The target is 4-hydroxybenzoyl-CoA thioesterase from a Euryarchaeota archaeon.

Target sequence: MAWMPDDKVDKLELQVRYADIDSYGHVNNAVYLSYFELARIEFLKKHLPKDSVEKLGIVVARVEVDYLSEIKLGDHVMCETWISSVGRTSIVFSSLLRKNDIVAARGKITMVHVNQHGRPEPLPGYYRDLVAQVPPIT

Starting minibinder sequence: SDDPVMKMLFAIADVASDAGVTYLRIVYEGGRFTVDPIDPDDDAEDPPPYLREVDDFDPGGPIPNDEQIAEIADELREAARRSAERRARQ

Predicted complex (target, then binder):
């Protein structure tokens, strides 16, 4: 079988704003995190049932961010985002932030679904459908 | 974001930018942040591999307290100083 594109990878084009630029002439590192966050929000809006998101409690359990290159005003910025795994109570989002087709940063965040008391509880079943696909029946 | 880990992550990233440190790796795990500078002369084509994901994660683990936050901020300031010294030699 030939290469298949991964159609579960969302792509979000981002506009660098003048306000994003620090006194060193490039995008502040904290703004990269805002780009990742916006991309995750857009991913969830695209893929979740409309009435399910606002009631889900989450806590961040793990984060990894690599800053690999500066971003400047005028750069073409795109964030690629996908769910890399779903456990019983946890979900892992991965992102690549590209400028002019060069990877400028990588992000990975593990979030855990919690009830109103802060205790882990199973994710709704539809989250599993966003990661895994049933293999073809032979 | 109201999540305390995310608030601290944003603060670390902002302090790094204020100090002129662009290239770094930040990891939060097990109640601890680590901050490691990336050398732009050595970083080109081989970014660090991601760690294997854990299927289940215990969110009841400790959230950074004020003492841990202060230690991470001190480590970030030191990393920023070292990165600035390297750039000055180039």
């Amino acid at each position: 079988m030939a290469w298949m594109p991964d159609d579960k990878v969302d792509k979000l084009e981002l506009q660098v704003r003048y306000a994003d630029i620090d006194s060193y002439g490039h995008v502040n590192n904290a703004v990269y995190l805002s780009y990742f966050e916006l991309a995750r929000i857009e991913f969830l809006k695209k893929h979740l049932p409309k009435d399910s998101v606002e009631k889900l409690g989450i806590v961040v359990a793990r984060v990894e961010v690599d800053y690999l290159s500066e971003i400047k005003l005028g750069d073409h910025v795109m964030c690629e985002t996908w769910i890399s795994s779903v456990g019983r109570t946890s979900i892992v989002f991965s992102s690549l932030l590209r400028k002019n087709d060069i990877v400028a940063a990588r992000g990975k965040i593990t979030m855990v679904h919690v009830n109103q008391h802060g205790r882990p509880e199973p994710l709704p079943g539809y989250y599993r459908d966003l990661v895994a696909q049933v293999p073809p029946i032979t | 974001s109201d999540d305390p880990v995310m608030k601290m992550l944003f603060a670390i990233a902002d302090v790094a930018s204020d100090a002129g440190v662009t290239y770094l790796r930040i990891v939060y795990e097990g109640g601890r942040f680590t901050v490691d500078p990336i050398d732009p002369d050595d970083d080109a084509e081989d970014p660090p591999p991601y760690l294997r994901e854990v299927d289940d994660f215990d969110p009841g683990g400790p959230i950074p307290n004020d003492e841990q936050i202060a230690e991470i901020a001190d480590e970030l300031r030191e990393a920023a100083r070292r990165s600035a010294e390297r750039r000055a030699r180039q």

All structures and binding outcomes described here are computed predictions, not measurements.

The first trial changes the binder's aspartate 14 to glutamine, threonine 22 to serine and glutamate 53 to leucine. Predicted affinity stays about the same, so the starting sequence remains the working design. In the binder's first helix, Gln14 gives up a hydrogen bond to the target's Asn28. Ser22, in the following loop, gains one to the target's Glu70 just as its neighbor Tyr23 loses one, so these exchanges may roughly cancel.

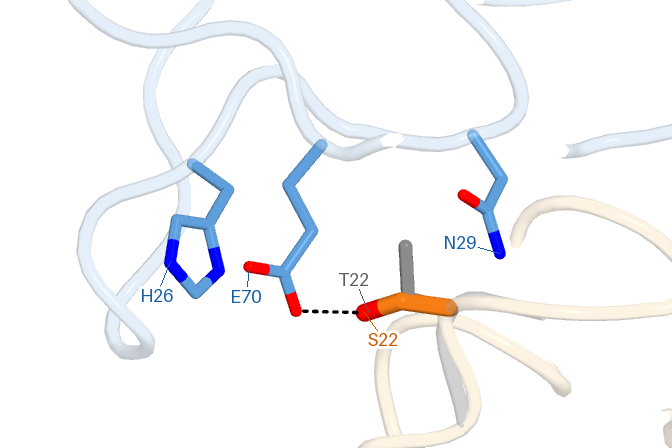
Threonine 22 to serine, with the old side chain in gray, the new one in orange and the target's His26, Asn29 and Glu70 in blue. In every panel, a dashed line is a polar contact in that particular model; a bond that most other predictions lack is treated as absent in the text.

Next come alanine 13 to tyrosine, serine 17 to alanine and glutamate 29 to isoleucine. This variant is predicted to bind far more weakly and is dropped. It cannot be placed reliably on the target, leaving only the old contacts as clues. The binder's Ala13 sat against the target's Asn29 and Ala30, where a tyrosine may not fit, and alanine cannot supply Ser17's hydrogen bond to the target's Asn29 backbone.

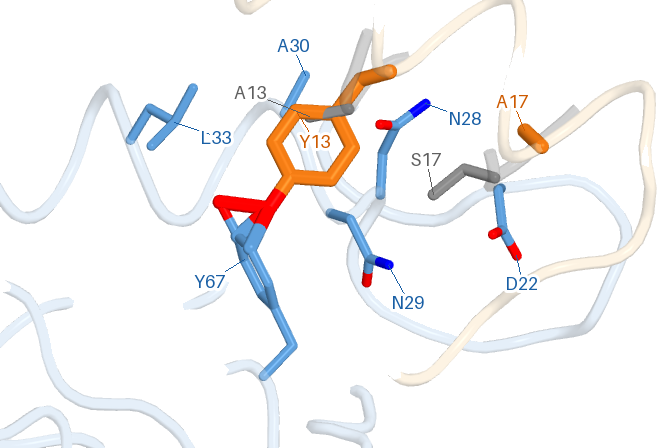
Alanine 13 to tyrosine and serine 17 to alanine, near the target's Asn28, Asn29 and Ala30.

The third trial takes phenylalanine 10 to lysine, leucine 24 to phenylalanine and aspartate 55 to phenylalanine. Predicted affinity hardly moves, and none is kept. The binder shifts, with Lys10 in its helix still lying against the target's Ala30 and Leu33 but trading contact with Ser34 for a salt bridge to Glu37. Lysine's long carbon chain may partly stand in for the ring.

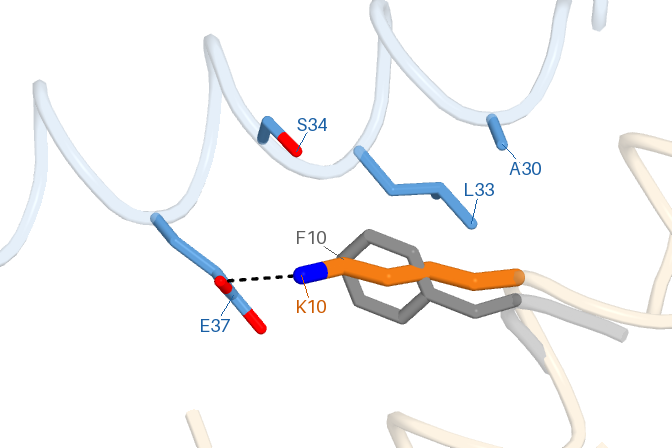
Phenylalanine 10 to lysine, beside the target's Ala30, Leu33, Ser34 and Glu37.

Changing tyrosine 23 to histidine, arginine 25 to asparagine and leucine 51 to lysine leaves predicted affinity level, and the working design stands. His23 hydrogen bonds to the target's Leu68 backbone, whereas tyrosine bonded to Glu70. On the binder's strand, Asn25 replaces salt bridges to the target's Glu64 and Asp66 with a hydrogen bond to Asp66, suggesting that a positive charge is optional here.

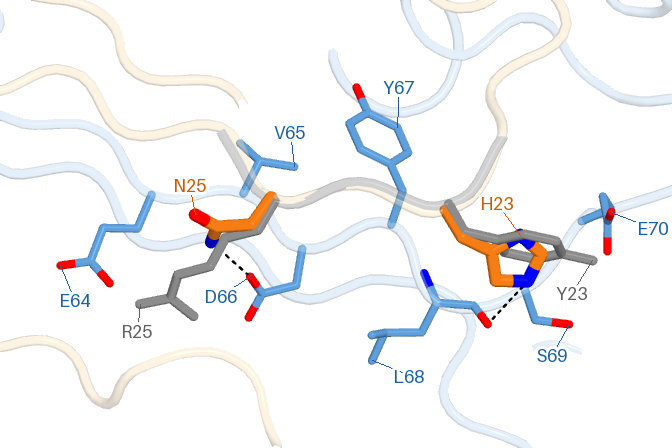
Tyrosine 23 to histidine and arginine 25 to asparagine, along the target's Glu64 through Glu70.

The fifth trial combines proline 48 to arginine, glutamate 53 to tyrosine and aspartate 56 to arginine. The variant is predicted to bind about as tightly and is set aside. All three lie in a long binder loop, which loses a backbone hydrogen bond to the target's Arg106 and a salt bridge to Arg88. No new side chain settles on the target, so those links probably contribute little.

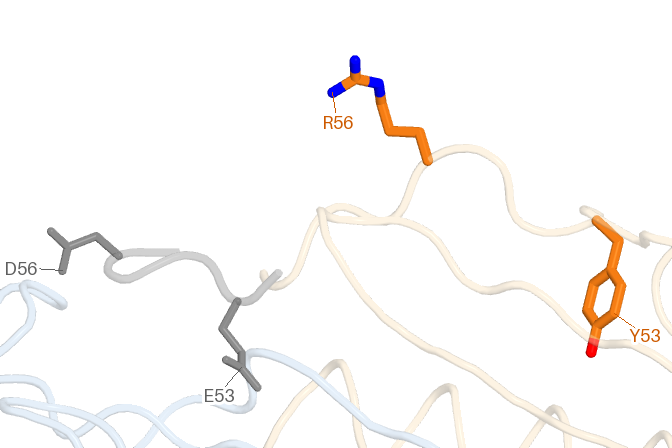
Glutamate 53 to tyrosine and aspartate 56 to arginine, with the old binder overlaid on the new pose and no target residue close enough to draw.

With glutamate 29 to glutamine, tyrosine 50 to tryptophan and valine 54 to isoleucine, predicted affinity is essentially unchanged, and nothing carries forward. Gln29, on the binder's strand, still rests against the target's Arg62, with a hydrogen bond replacing the salt bridge. Trp50 lets go of the target's Arg106, Gly107 and Lys108, another sign that the long loop's contacts may be dispensable.

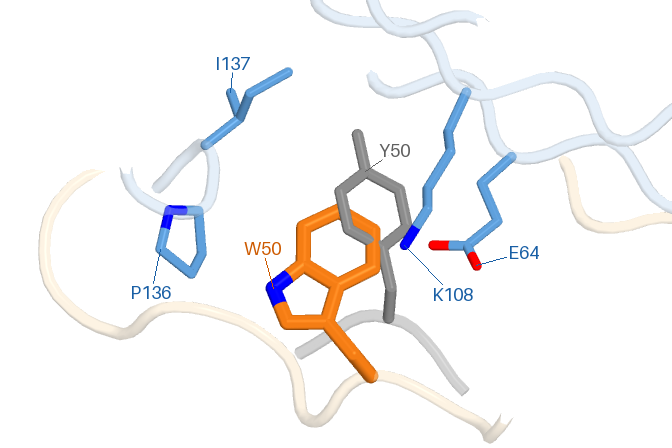
Tyrosine 50 to tryptophan, with the old binder overlaid on the new pose and the target's Glu64, Lys108, Pro136 and Ile137 drawn.

The seventh trial changes leucine 24 to alanine, alanine 44 to glycine and aspartate 56 to asparagine. Predicted affinity holds steady, and the working design stays. Ala24 loses leucine's side-chain contact with the target's Tyr67 but keeps the hydrogen bond between their backbones. As the binder shifts, its Ile26 comes against that tyrosine, perhaps compensating for the smaller side chain.

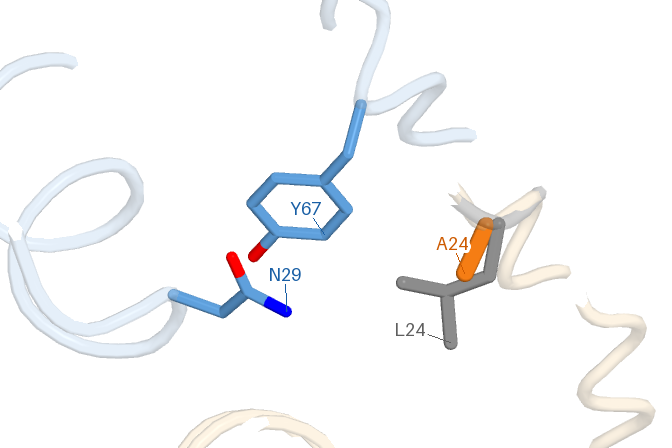
Leucine 24 to alanine, next to the target's Asn29 and Tyr67.

Leucine 9 to isoleucine, serine 17 to threonine and valine 21 to arginine follow. Predicted affinity falls sharply, and the set is discarded. Arg21 gains a salt bridge to the target's Asp22 and a hydrogen bond to His26. However, Ile9 no longer reaches the target's Val65, and the binder's Asp18 loses its backbone bond to the target's Tyr24. Isoleucine and threonine branch close to the backbone and may suit the helix poorly, though no single mutation can be blamed.

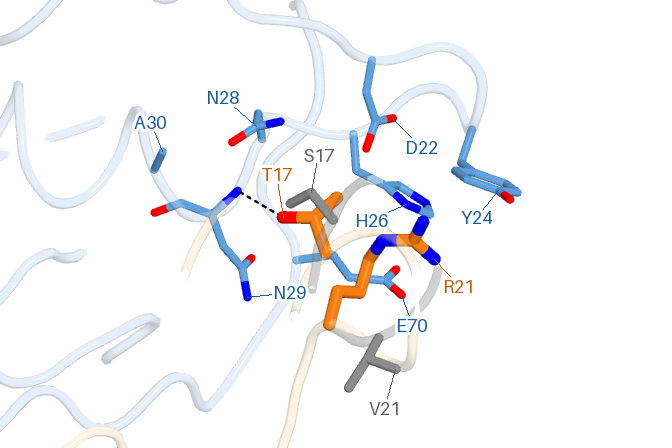
Valine 21 to arginine and serine 17 to threonine, among target residues including Asp22, Tyr24, His26 and Asn29.

The ninth trial brings valine 21 to isoleucine, leucine 24 to isoleucine and glutamate 29 to arginine. There is no real change in predicted affinity, and none is retained. The isoleucines preserve backbone hydrogen bonds to the target's Asn29 and Tyr67. Arg29 still lies against the target's Arg62 despite their like charges, which suggests that the original salt bridge is not essential.

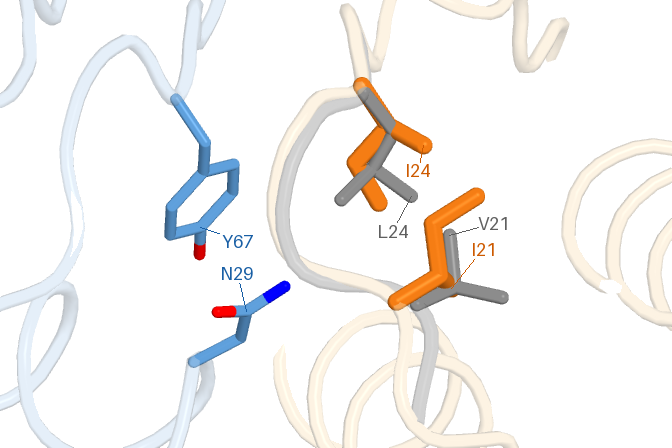
Leucine 24 to isoleucine and valine 21 to isoleucine, with the target's Asn29 and Tyr67.

After serine 17 to lysine, threonine 22 to isoleucine and leucine 51 to lysine, the binder is predicted to bind more weakly, so these are dropped. Lys17 only grazes the target and lacks serine's bond to the Asn29 backbone. The binder's Asp14 and Asp18 also lose their hydrogen bonds to the target's Asn28 and Tyr24. A long side chain may unsettle this closely fitted end of the helix.

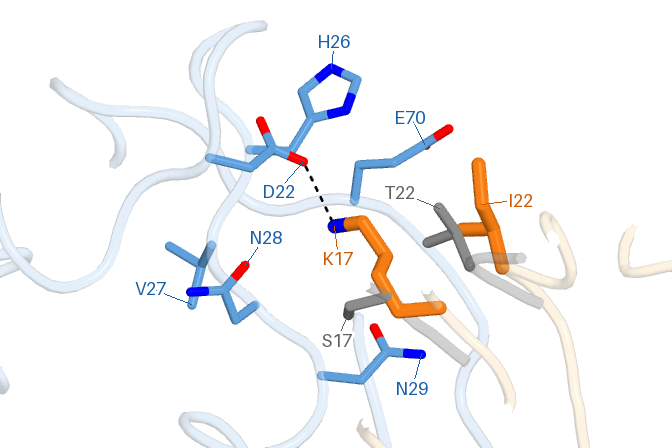
Serine 17 to lysine and threonine 22 to isoleucine, near the target's Asp22, Asn28, Asn29 and Glu70.

The eleventh trial changes glycine 20 to asparagine, tyrosine 23 to histidine and tyrosine 28 to phenylalanine. Predicted affinity rises, and all three enter the working design. In the loop after the helix, Asn20 rests on the target's Tyr24, which glycine hardly reached, and His23 bonds to the target's Leu68 backbone. On the strand, Phe28 adds side-chain contact with the target's Val63, a nonpolar spot that may favor a ring without a hydroxyl. His23 appeared earlier in a trial with no net gain, hinting that its new partners matter, but neither is tested alone.

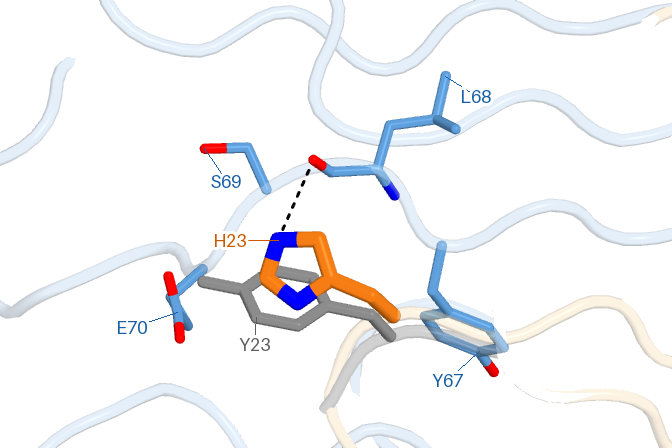
Tyrosine 23 to histidine, beside the target's Tyr67, Leu68, Ser69 and Glu70.

Next are valine 5 to glutamine, serine 17 to glycine and phenylalanine 57 to tryptophan. The result is predicted to bind much more weakly and is not kept. Gln5 loses most of valine's nonpolar contact with the target's Val60, while Trp57 keeps the target's Ala61 but leaves Arg62. Gly17 has no hydroxyl to bond with the target's Asn29 and may also loosen the helix.

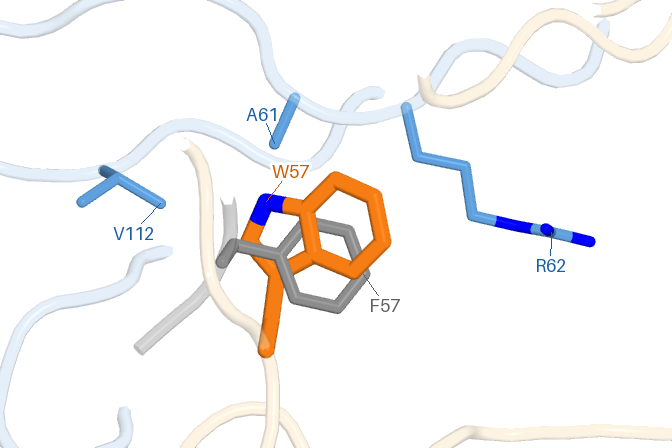
Phenylalanine 57 to tryptophan, with the target's Ala61, Arg62 and Val112.

The thirteenth trial makes histidine 23 to lysine, valine 54 to isoleucine and aspartate 55 to phenylalanine. Predicted affinity is about even, leaving the working design as it is. The binder shifts, and Lys23 exchanges histidine's contacts with the target's Leu68 for a salt bridge to Glu70. This target loop seems to accept several kinds of polar partner.

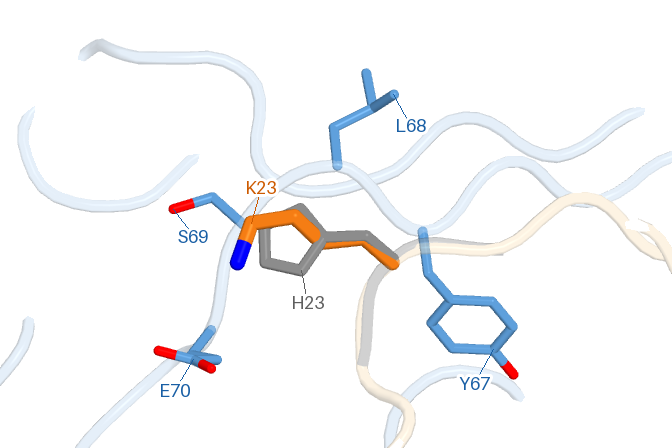
Histidine 23 to lysine, alongside the target's Tyr67 through Glu70.

With tyrosine 50 to tryptophan, glutamate 53 to arginine and phenylalanine 57 to histidine, the binder is predicted to bind more tightly, and this becomes the working design. The contacts do not explain why. Tyr50 had touched the target's Lys108, and Phe57 the target's Ala61 and Arg62, yet none of the new loop residues makes a lasting contact.

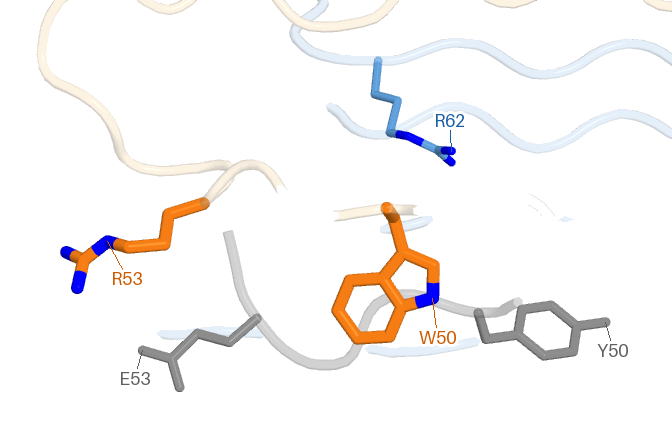
Tyrosine 50 to tryptophan and glutamate 53 to arginine, with the old binder overlaid on the new pose and the target's Arg62 drawn.

The fifteenth trial takes tryptophan 50 to phenylalanine, arginine 53 to aspartate and isoleucine 63 to leucine. Predicted affinity falls steeply, and the mutations are discarded. Phe50 nestles against the target's Trp82, Leu96, Arg106 and Ile137, Asp53 forms a salt bridge with the target's Lys108, and Leu63 stays off the interface. These favorable-looking contacts leave the drop unexplained, but they show that touching more of the target need not help.

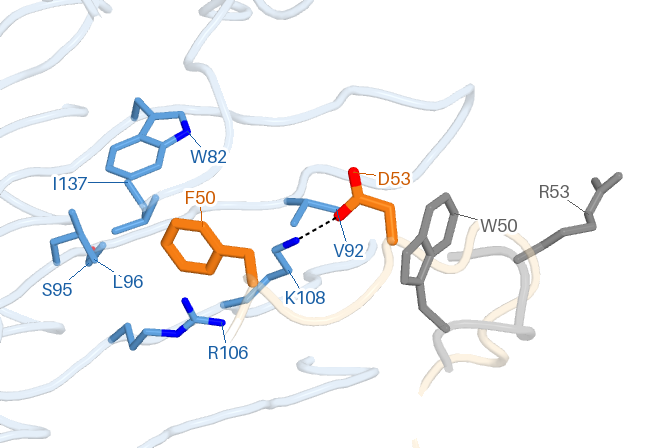
Tryptophan 50 to phenylalanine and arginine 53 to aspartate, with the old binder overlaid on the new pose, near the target's Trp82, Leu96, Arg106 and Lys108.

Valine 5 to leucine, phenylalanine 10 to tyrosine and proline 59 to lysine give a variant predicted to bind far more weakly, so the working design stands. Leu5 still meets the target's Val60, and Tyr10 adds hydrogen bonds to the target's Glu37 and the backbone of Leu33 and Ser34. Meanwhile, Lys59 loses proline's contact with the target's Val59, and the binder's Phe28 ring slips off the target's Val63. The lost nonpolar contacts may outweigh the new bonds.

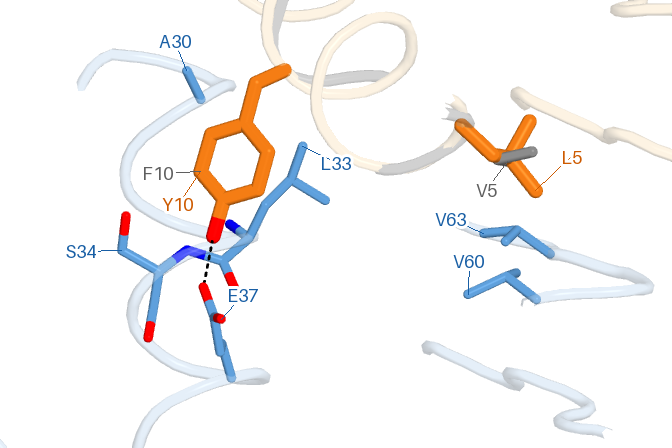
Phenylalanine 10 to tyrosine and valine 5 to leucine, with target residues including Leu33, Ser34, Glu37 and Val60.

The seventeenth trial changes alanine 13 to valine, glutamate 29 to aspartate and proline 49 to leucine. Predicted affinity falls, and none is kept. Asp29 preserves the salt bridge to the target's Arg62, and Val13 extends to the target's Leu33 and Tyr67. But the binder's Phe10 and Ser17 lose contact with the target's Ser34 and Asn28, respectively, as though the extra bulk props the helix away.

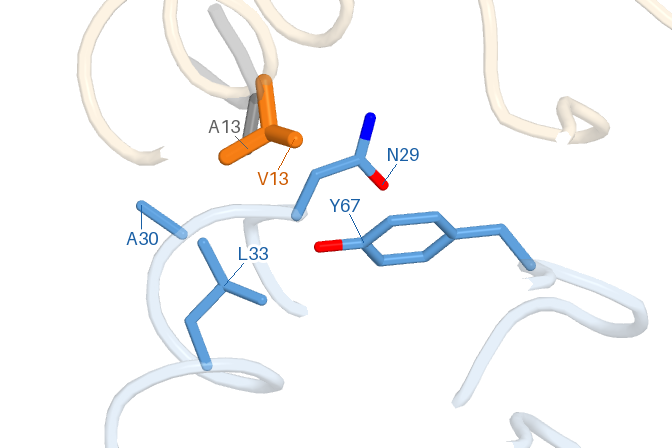
Alanine 13 to valine, among the target's Asn29, Ala30, Leu33 and Tyr67.

The best design overall comes from the fourteenth trial and is predicted, with a confidently modelled interface, to bind more tightly than the start. It carries glycine 20 to asparagine, tyrosine 23 to histidine, tyrosine 28 to phenylalanine, tyrosine 50 to tryptophan, glutamate 53 to arginine and phenylalanine 57 to histidine.

Final sequence: SDDPVMKMLFAIADVASDANVTHLRIVFEGGRFTVDPIDPDDDAEDPPPWLRRVDDHDPGGPIPNDEQIAEIADELREAARRSAERRARQ

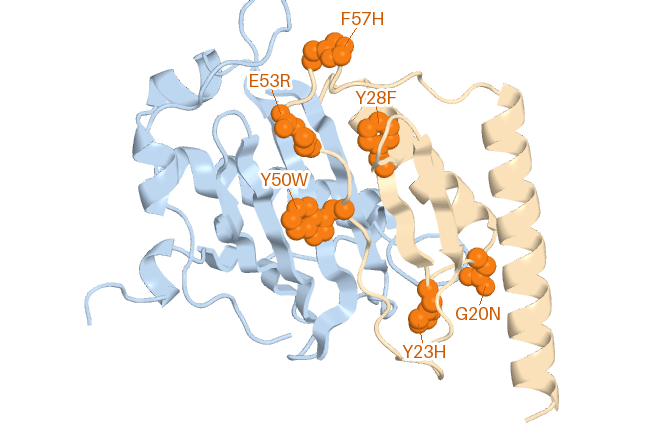
The final complex, with the target in pale blue, the binder in pale orange and side chains that differ from the start as orange spheres.

The predictions favor a binder that holds this target with a helix and a strand, though preferences at single positions are inferred from grouped mutations. Along the helix, nonpolar Val5, Met6, Leu9 and Phe10 cover the target's Val60, Ile109, Val63, Leu33 and Ala30. A small Ala13 and a hydrogen-bonding Ser17 then fit against the target's Asn28 to Ala30. Every trial that alters binder position 5, 13 or 17 lowers predicted affinity.

The binder's strand pairs its backbone at positions 24, 26 and 28 with the target's Tyr67, Val65 and Val63. Its side chains look more forgiving: size can vary at 24, and charge at 25 and 29. The favored combination has phenylalanine at 28 and, in the connecting loop, polar Asn20 and His23 facing the target's Tyr24 and Leu68. The predictions argue against adding bulk at binder positions 13 and 17, trading nonpolar contacts for extra polar bonds, or chasing new contacts with the long loop around positions 48 to 57.